# Minibinder design against UPF0235 protein AB198_00365

Target sequence: MRIVVKVKPSSKKEGVERLTQSTLDLGLSKEMDVYKVLVKEPPVDGKVNRAVVKALSEYFEVSPSLITLIKGETSKNKVFEILK

Starting binder sequence: SRRLKRELRREERREEREFERLERRYERIAEENPGLDPENDPEADKIYEIYDIVSDVLDDLFDDPDFDEELFDYLINIMEYAIGKLERLVRRQ

Backbone model:
């Protein structure tokens, strides 16, 4: 499962927001979704990426070790792969 | 191998044309429907945000020397999804 994530660092709130509708079952792909992830950490790449993985782990209820950053190491627009 | 690299670059050019075709389709919708304004339609605003994010990632992908074709297909499908949603909003008018 792959997701596109826009990261908002240095946020007052933490959370994961789904930006696409829950109409992913339209036969296009059940993995085609865009999320916004708010983290309190400053935009220092190592800290932000770990915070995003933690937030996604809690949101999707999967181990952080199953969440891999594929693209956007230094970008606020990232692509993650989630193995379930 | 030099031949393999040339073939991969030709594939990337075809994929760039597909991305550009979707961009033109998106732009045409926006031109024909100026009333579909982010300030006046929160659903359209969210679709525009999704499109902008995905198109930014696609631009970065074409600059990557290790072009990921599977990621391209995934992102193009999201882009096509966003355009399709926008077209449905236009028909609701």
């Amino acid at each position: 499962m792959r997701i596109v994530v826009k990261v908002k660092p240095s946020s007052k709130k933490e959370g994961v927001e789904r930006l696409t509708q829950s109409t992913l079952d339209l036969g296009l792909s059940k993995e085609m979704d865009v999320y916004k992830v708010l983290v309190k950490e400053p935009p220092v790449d190592g800290k932000v990426n770990r915070a995003v993985v933690k937030a996604l782990s809690e949101y999707f209820e999967v181990s952080p070790s199953l969440i891999t950053l594929i693209k956007g190491e230094t970008s606020k627009n990232k692509v993650f792969e989630i193995l379930k | 191998s030099r031949r393999l690299k040339r073939e991969l670059r030709r594939e990337e050019r075809r994929e760039e044309r597909e991305f550009e075709r979707l961009e033109r389709r998106y732009e045409r919708i926006a031109e024909e429907n100026p009333g579909l304004d982010p300030e006046n339609d929160p659903e359209a605003d969210k679709i525009y945000e999704i499109y902008d994010i995905v198109s930014d990632v696609l631009d970065d992908l074409f600059d990557d020397p290790d072009f990921d074709e599977e990621l391209f297909d995934y992102l193009i499908n999201i882009m096509e999804y966003a355009i399709g949603k926008l077209e449905r909003l236009v028909r609701r008018q």

The target was UPF0235 protein AB198_00365 from the Patescibacteria group, or possibly one domain of it. The 93-residue binder laid helices 2 and 3 across the target's strands and neighbouring loops. There the target presented nonpolar L19, L28, M32, V34 and V79 alongside positively charged R2, K6, K36 and K71.

All structures and outcomes here were computed, and none came from an assay. Each round tested changes on the incumbent, the best design up to that point, and they were carried forward only where stated.

Round 1. Y74F removed the hydroxyl from a helix 3 tyrosine that lay against target R2, E31 and M32 and hydrogen-bonded to the backbone of the first two. Under this variant, interaction with the target was predicted to be favoured, and it became the incumbent. F74 rested against target R2, I3 and V4. With no hydroxyl to satisfy, the ring was probably free to settle along this strand, outweighing the lost hydrogen bonds.

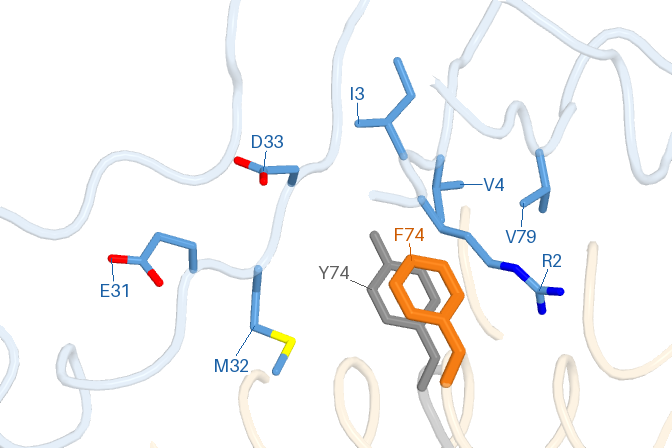
Y74F near target R2, I3, V4, E31 and M32, with the old side chain gray, the new one orange and target residues blue. The close-ups each come from a single predicted structure, whose polar contacts are dashed; the text follows the consensus of the predictions, so the two can differ.

Round 2. D60L/L61F altered adjacent helix 2 residues. Both had only grazed target K71, and binder D60 also brushed target S75. Predicted binding was severely impaired. No reliable pose emerged, so new contacts could not be assigned. Losing an acid and adding nonpolar bulk beside a lysine may have been unfavourable, but the two effects could not be separated.

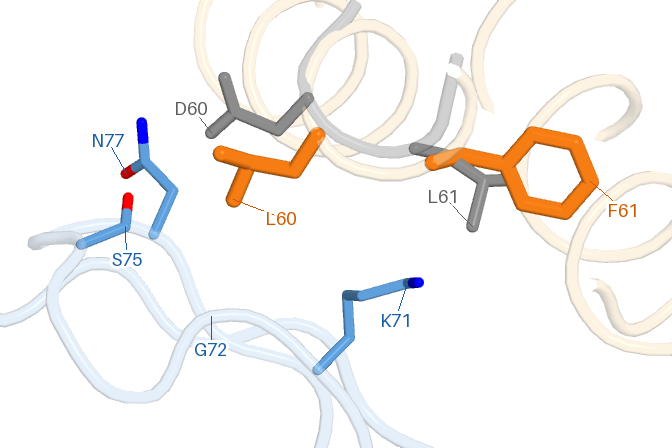
D60L/L61F beside target K71, G72, S75 and N77.

Round 3. L61F/L71P paired the same phenylalanine with a proline in helix 3. Binder L61 had skimmed target K71, while binder L71 sat against target K71 and V79. The variant was predicted to engage the target far less strongly than the incumbent did, and its placement was uncertain. Proline lacks the backbone NH that a helix uses and may have distorted helix 3, although L61F could also have contributed.

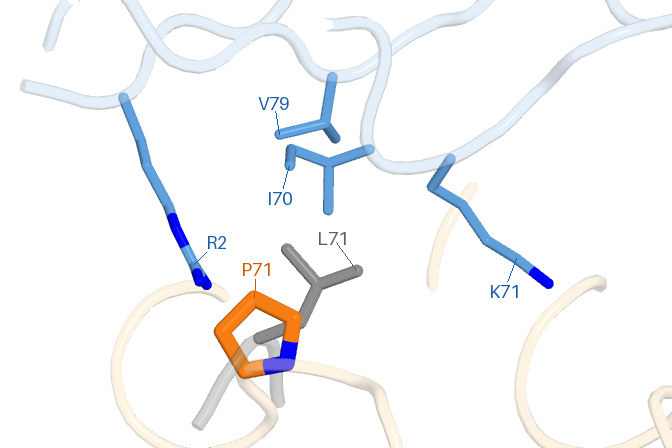
L71P laid onto the earlier design's pose, with target R2, I70, K71 and V79.

Round 4. K85E reversed the charge of a helix 3 residue that only just reached target D25. Following the change, the complex showed essentially unchanged computed binding, and the incumbent stayed. E85 made no lasting contact with the target, which suggested that charge mattered little at this edge of the interface.

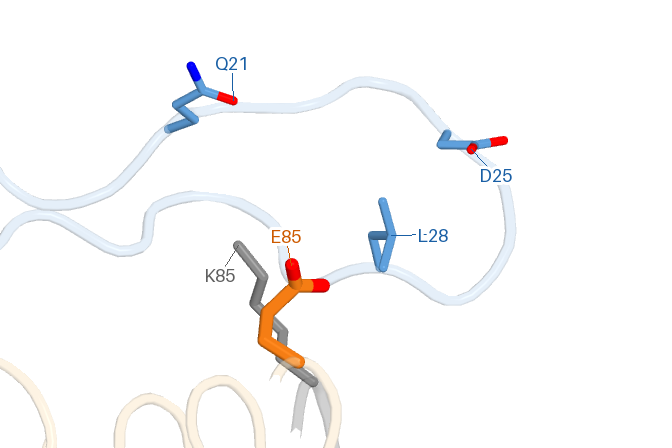
K85E with target Q21, D25 and L28.

Round 5. E70W put a large aromatic group in place of a helix 3 glutamate that lay against target R2 and formed a salt bridge with it. This yielded a binder expected to grip the target far less firmly than the incumbent. The complex had no dependable arrangement. Tryptophan can stack on arginine, but here it apparently could not stand in for the charge pair.

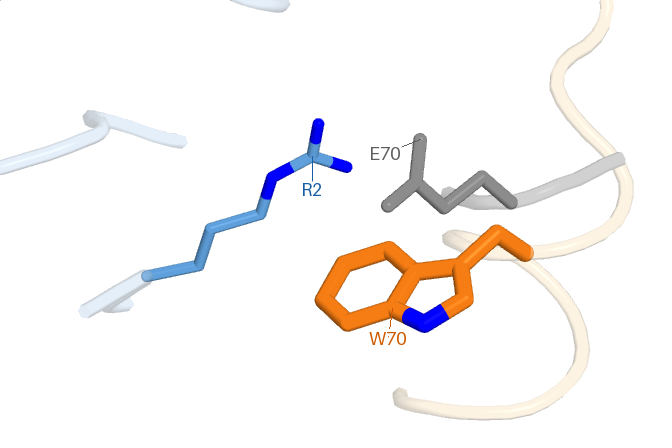
E70W next to target R2.

Round 6. V57K/D60L made helix 2 more positive. Binder V57 had rested on target N77, and binder D60 had lightly touched target K71 and S75. In the prediction, the binder bearing these changes greatly underperformed the incumbent and could not be placed with confidence. Repulsion from the lysine-rich target surface was a plausible cause, though neither change was tested alone.

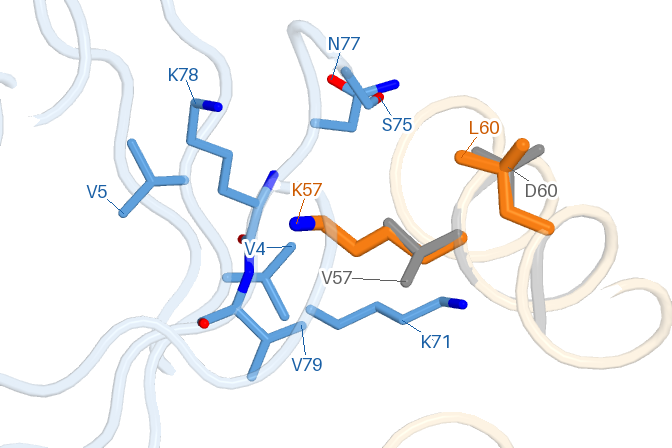
V57K/D60L laid onto the earlier design's pose, near target K71, S75, N77 and V79.

Round 7. K46I exchanged a helix 2 lysine, which leaned on target L19 in the incumbent, for a branched nonpolar residue. Interaction with the target was predicted to be strongly favoured, and the change joined Y74F in the incumbent. I46 lay against target T20 and Q21, while binder I50 gave up its contact with target T20. A compact, uncharged side chain probably fitted this loop better than a long, flexible, charged one.

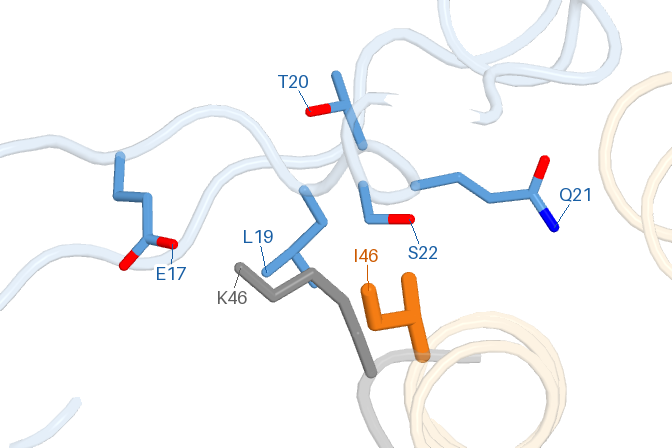
K46I with target E17, L19, T20, Q21 and S22.

Round 8. I50L moved the branch point of a helix 2 side chain nestled among target L19, M32 and V34. Modelled binding to the target was impaired. L50 still reached target L19 and V34 but no longer M32, and binder Y81 lost contact with target E31. Because the two side chains are alike in size and hydrophobicity, shape was the likely cause.

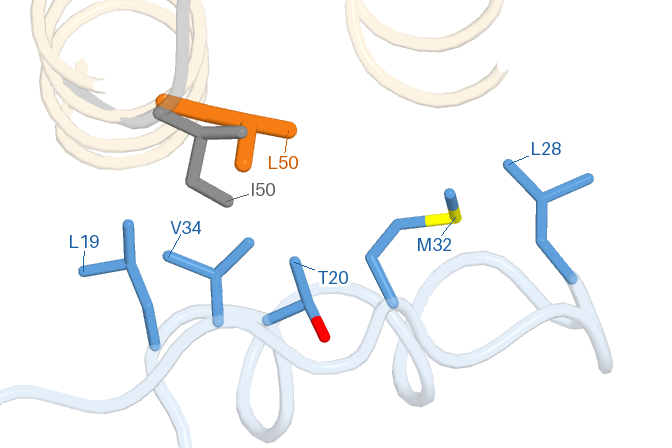
I50L among target L19, M32 and V34.

Round 9. D64H replaced the binder loop aspartate that formed a salt bridge with target K71. The variant was computed to engage the target less strongly than the incumbent did. H64 hardly reached that lysine, although binder L61 now rested against it. Histidine is mostly uncharged at neutral pH, and the added packing apparently did not make up for the lost attraction.

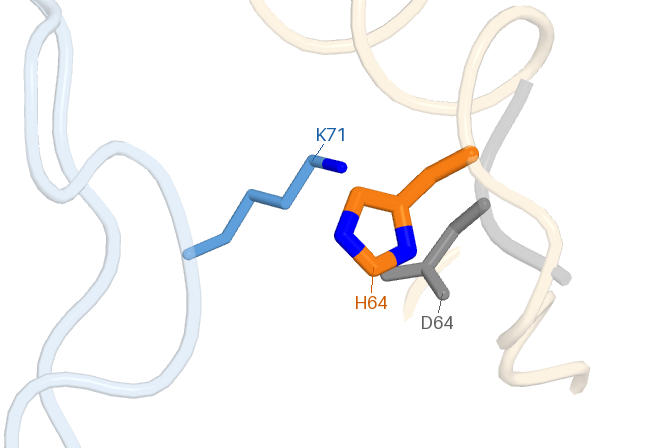
D64H next to target K71.

Round 10. I46S placed a small polar residue where the helix 2 isoleucine met target T20 and Q21. Following the change, the complex showed impaired predicted binding. S46 hydrogen-bonded to the backbone of target L19 and binder I50 regained target T20, but binder Y81 and K85 both came away from target L28. Together with round 7, this suggested that the loop rewarded nonpolar packing over polar contact.

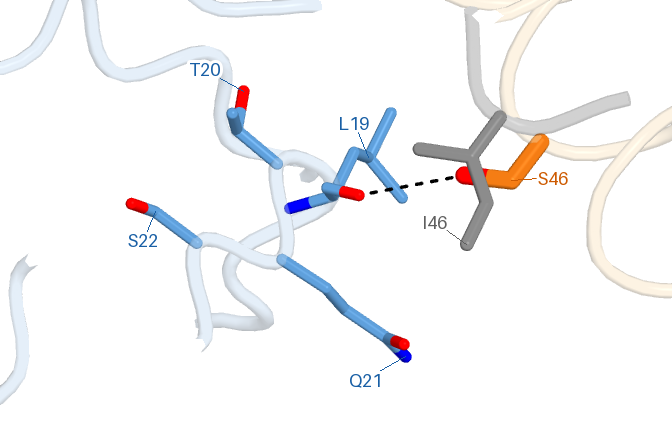
I46S along target L19, T20, Q21 and S22.

Round 11. F74S removed the helix 3 ring that covered target R2, I3 and V4. The resulting binder was expected to grip the target less firmly than the incumbent. S74 touched target M32 instead, as did binder L71, and binder L61 met target K71. Binder I50 traded target M32 and V34 for target T20, which binder I46 lost. The ring therefore seemed to help position both helices as well as making its own contacts.

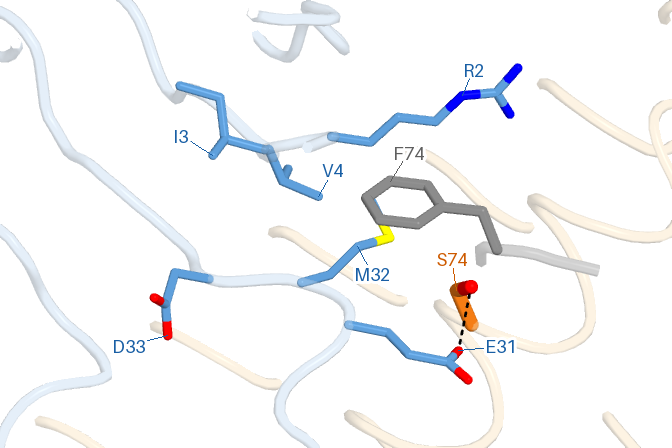
F74S with target R2, I3, V4 and M32.

Round 12. F74L substituted an aliphatic side chain for the same ring over target R2, I3 and V4. The binder bearing it fell far short of the incumbent in predicted binding. L74 only brushed target R2, and the pose shifted, with binder I46, I50 and I53 losing target T20, M32 and N77, respectively. Hydrophobicity alone appeared insufficient without a flat ring. The contacts did not clearly explain why leucine fared worse than serine.

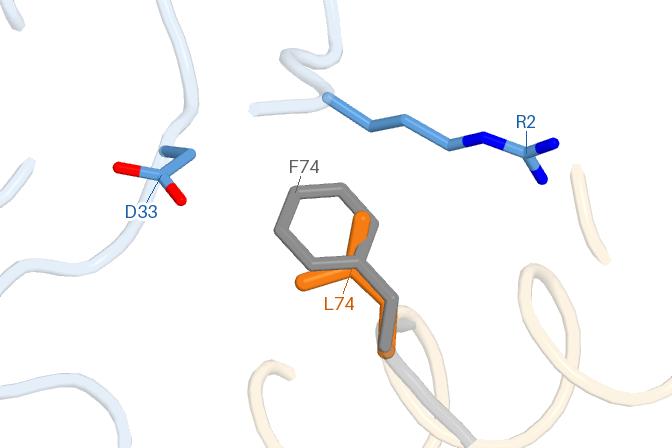
F74L near target R2 and D33, with the old binder laid onto the new pose.

Round 13. L71I swapped the helix 3 leucine that lay on target K71 and V79 for its isomer. Under this variant, interaction with the target was predicted to be disfavoured. I71 contacted target R2 and I70 instead, and binder L61 picked up target K71. Branching closer to the backbone probably kept the side chain from reaching target V79.

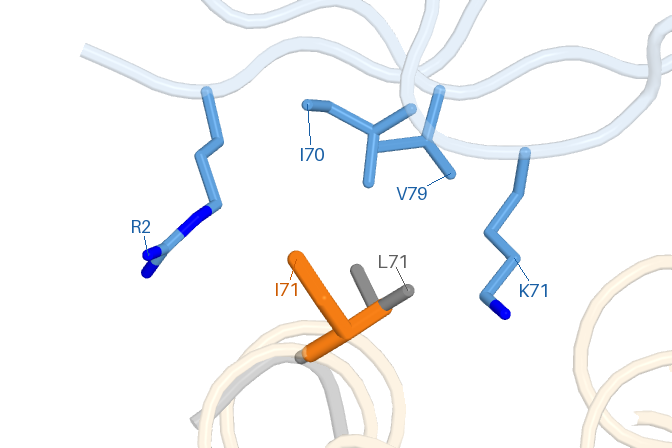
L71I among target R2, I70, K71 and V79.

Round 14. I53F enlarged a helix 2 residue seated against target K6, V34 and N77. Computed binding was greatly impaired, and no trustworthy pose was found. The isoleucine had sat directly over the target's strands, where a rigid ring may have had too little room.

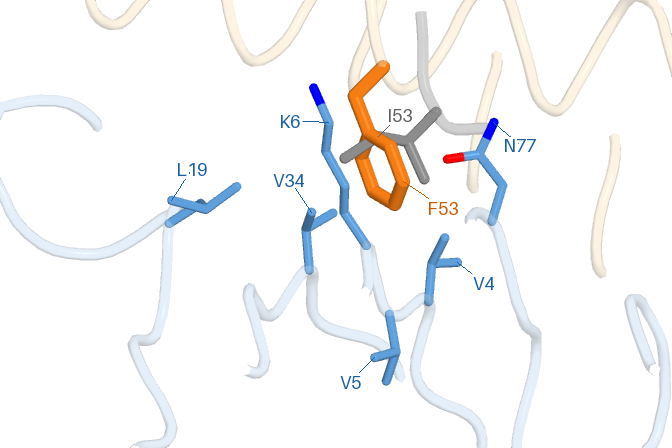
I53F with target V4, K6, L19, V34 and N77.

Round 15. L71R introduced a long, positively charged side chain where the helix 3 leucine met target K71 and V79. The variant was predicted to engage the target much less strongly than the incumbent did. Its position on the target was unresolved. Arginine probably sacrificed the leucine's nonpolar fit while bringing like charge close to target R2 and K71.

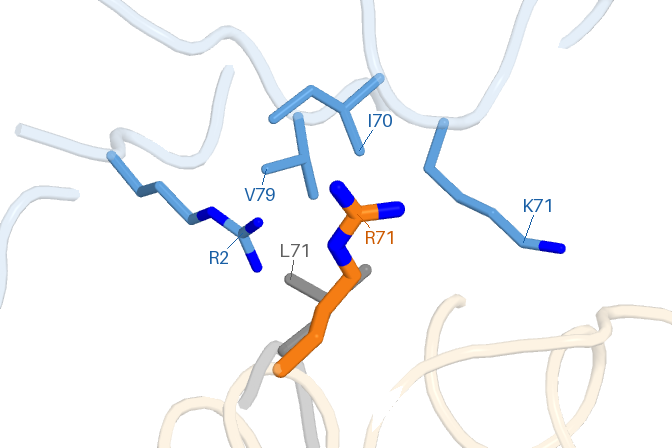
L71R laid onto the earlier design's pose, with target R2, I70, K71 and V79.

Round 16. L89S changed a helix 3 leucine that had no consistent contact with the target. Following the change, the complex showed impaired modelled binding. S89 made no lasting contact either, yet binder I46 lost target T20 and binder Y81 lost target L28 and E31. The effect was presumably indirect, perhaps because serine favours helices less and supported the binder's fold poorly.

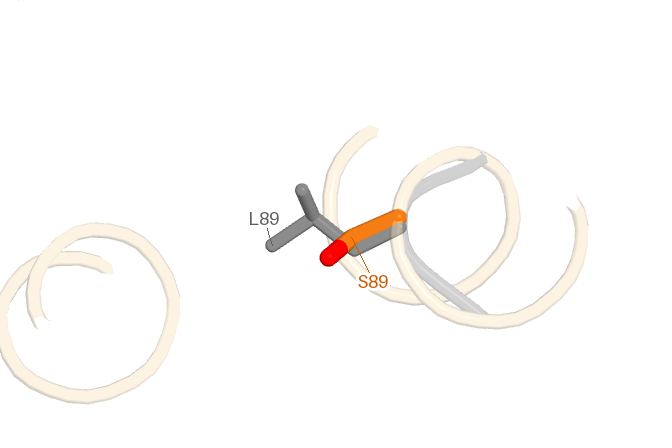
L89S with the old binder laid onto the new pose and no target residue near enough to draw.

Round 17. I53H put a polar ring in place of the helix 2 isoleucine that contacted target K6, V34 and N77. It yielded a binder predicted to grip the target far less firmly than the incumbent, with no well-defined pose. Since phenylalanine had fared similarly, ring shape seemed a likelier shared problem than polarity.

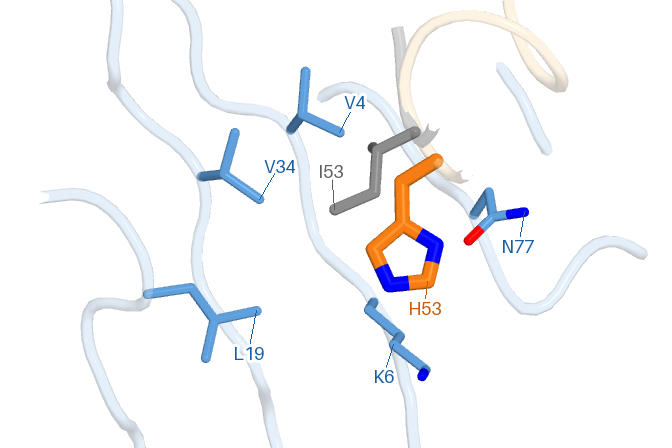
I53H with target V4, K6, L19, V34 and N77.

Round 18. V57I/Y81G lengthened the helix 2 valine resting on target N77 and removed the helix 3 side chain that lay across target L28, E31 and M32. The binder bearing both was predicted to outperform the incumbent and replaced it. I57 kept target N77 and also reached V79, whereas G81 scarcely met target M32. Binder E43, I46 and K85 gained target L26, T23 and M32, respectively, while binder I46 lost target T20 and binder I78 lost target M32. Isoleucine may have filled a gap, and removing the tyrosine may have let the target's loop settle differently, but neither change could be credited alone.

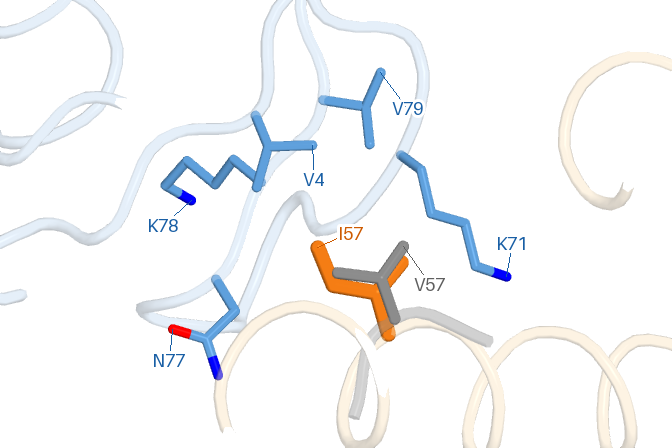
V57I with target V4, K71, N77, K78 and V79.

The best design overall carried K46I/V57I/Y74F/Y81G. Its predicted binding was far better than that of the starting design, and its interface was modelled with confidence.

Final binder sequence: SRRLKRELRREERREEREFERLERRYERIAEENPGLDPENDPEADIIYEIYDIVSDILDDLFDDPDFDEELFDFLINIMEGAIGKLERLVRRQ

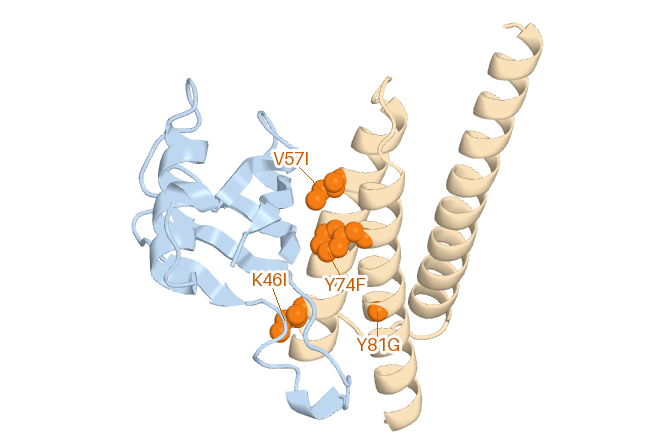
The whole final complex, with the target pale blue, the binder pale orange and side chains that differ from the start shown as orange spheres.

Taken together, the predictions favoured a closely fitted nonpolar centre. On binder helix 2, that meant isoleucine at 46 against target L19 and T23, at 50 against target L19, M32 and V34, and at 53 against target K6 and N77. Isoleucine at 57, on target N77 and V79, was favoured in combination with glycine at 81. On binder helix 3, the preferred residues were leucine at 71, reaching target K71 and V79, and phenylalanine at 74, covering target R2, I3 and V4.

Around that centre, the predictions favoured acids facing the target's basic residues, with binder D64 paired to target K71 and binder E70 to target R2. Binder E49 paired similarly with target K36 but was never varied. The changes to avoid in the binder, by the same predictions, were loss of the acid at 64 or 70, rings at 53, lysine or serine at 46, arginine at 71, loss of the ring at 74, and serine at 89, despite its lack of target contact. Even exchanging leucine and isoleucine at 50 or 71 lowered predicted binding, so this target appeared to select for side-chain shape as well as hydrophobicity.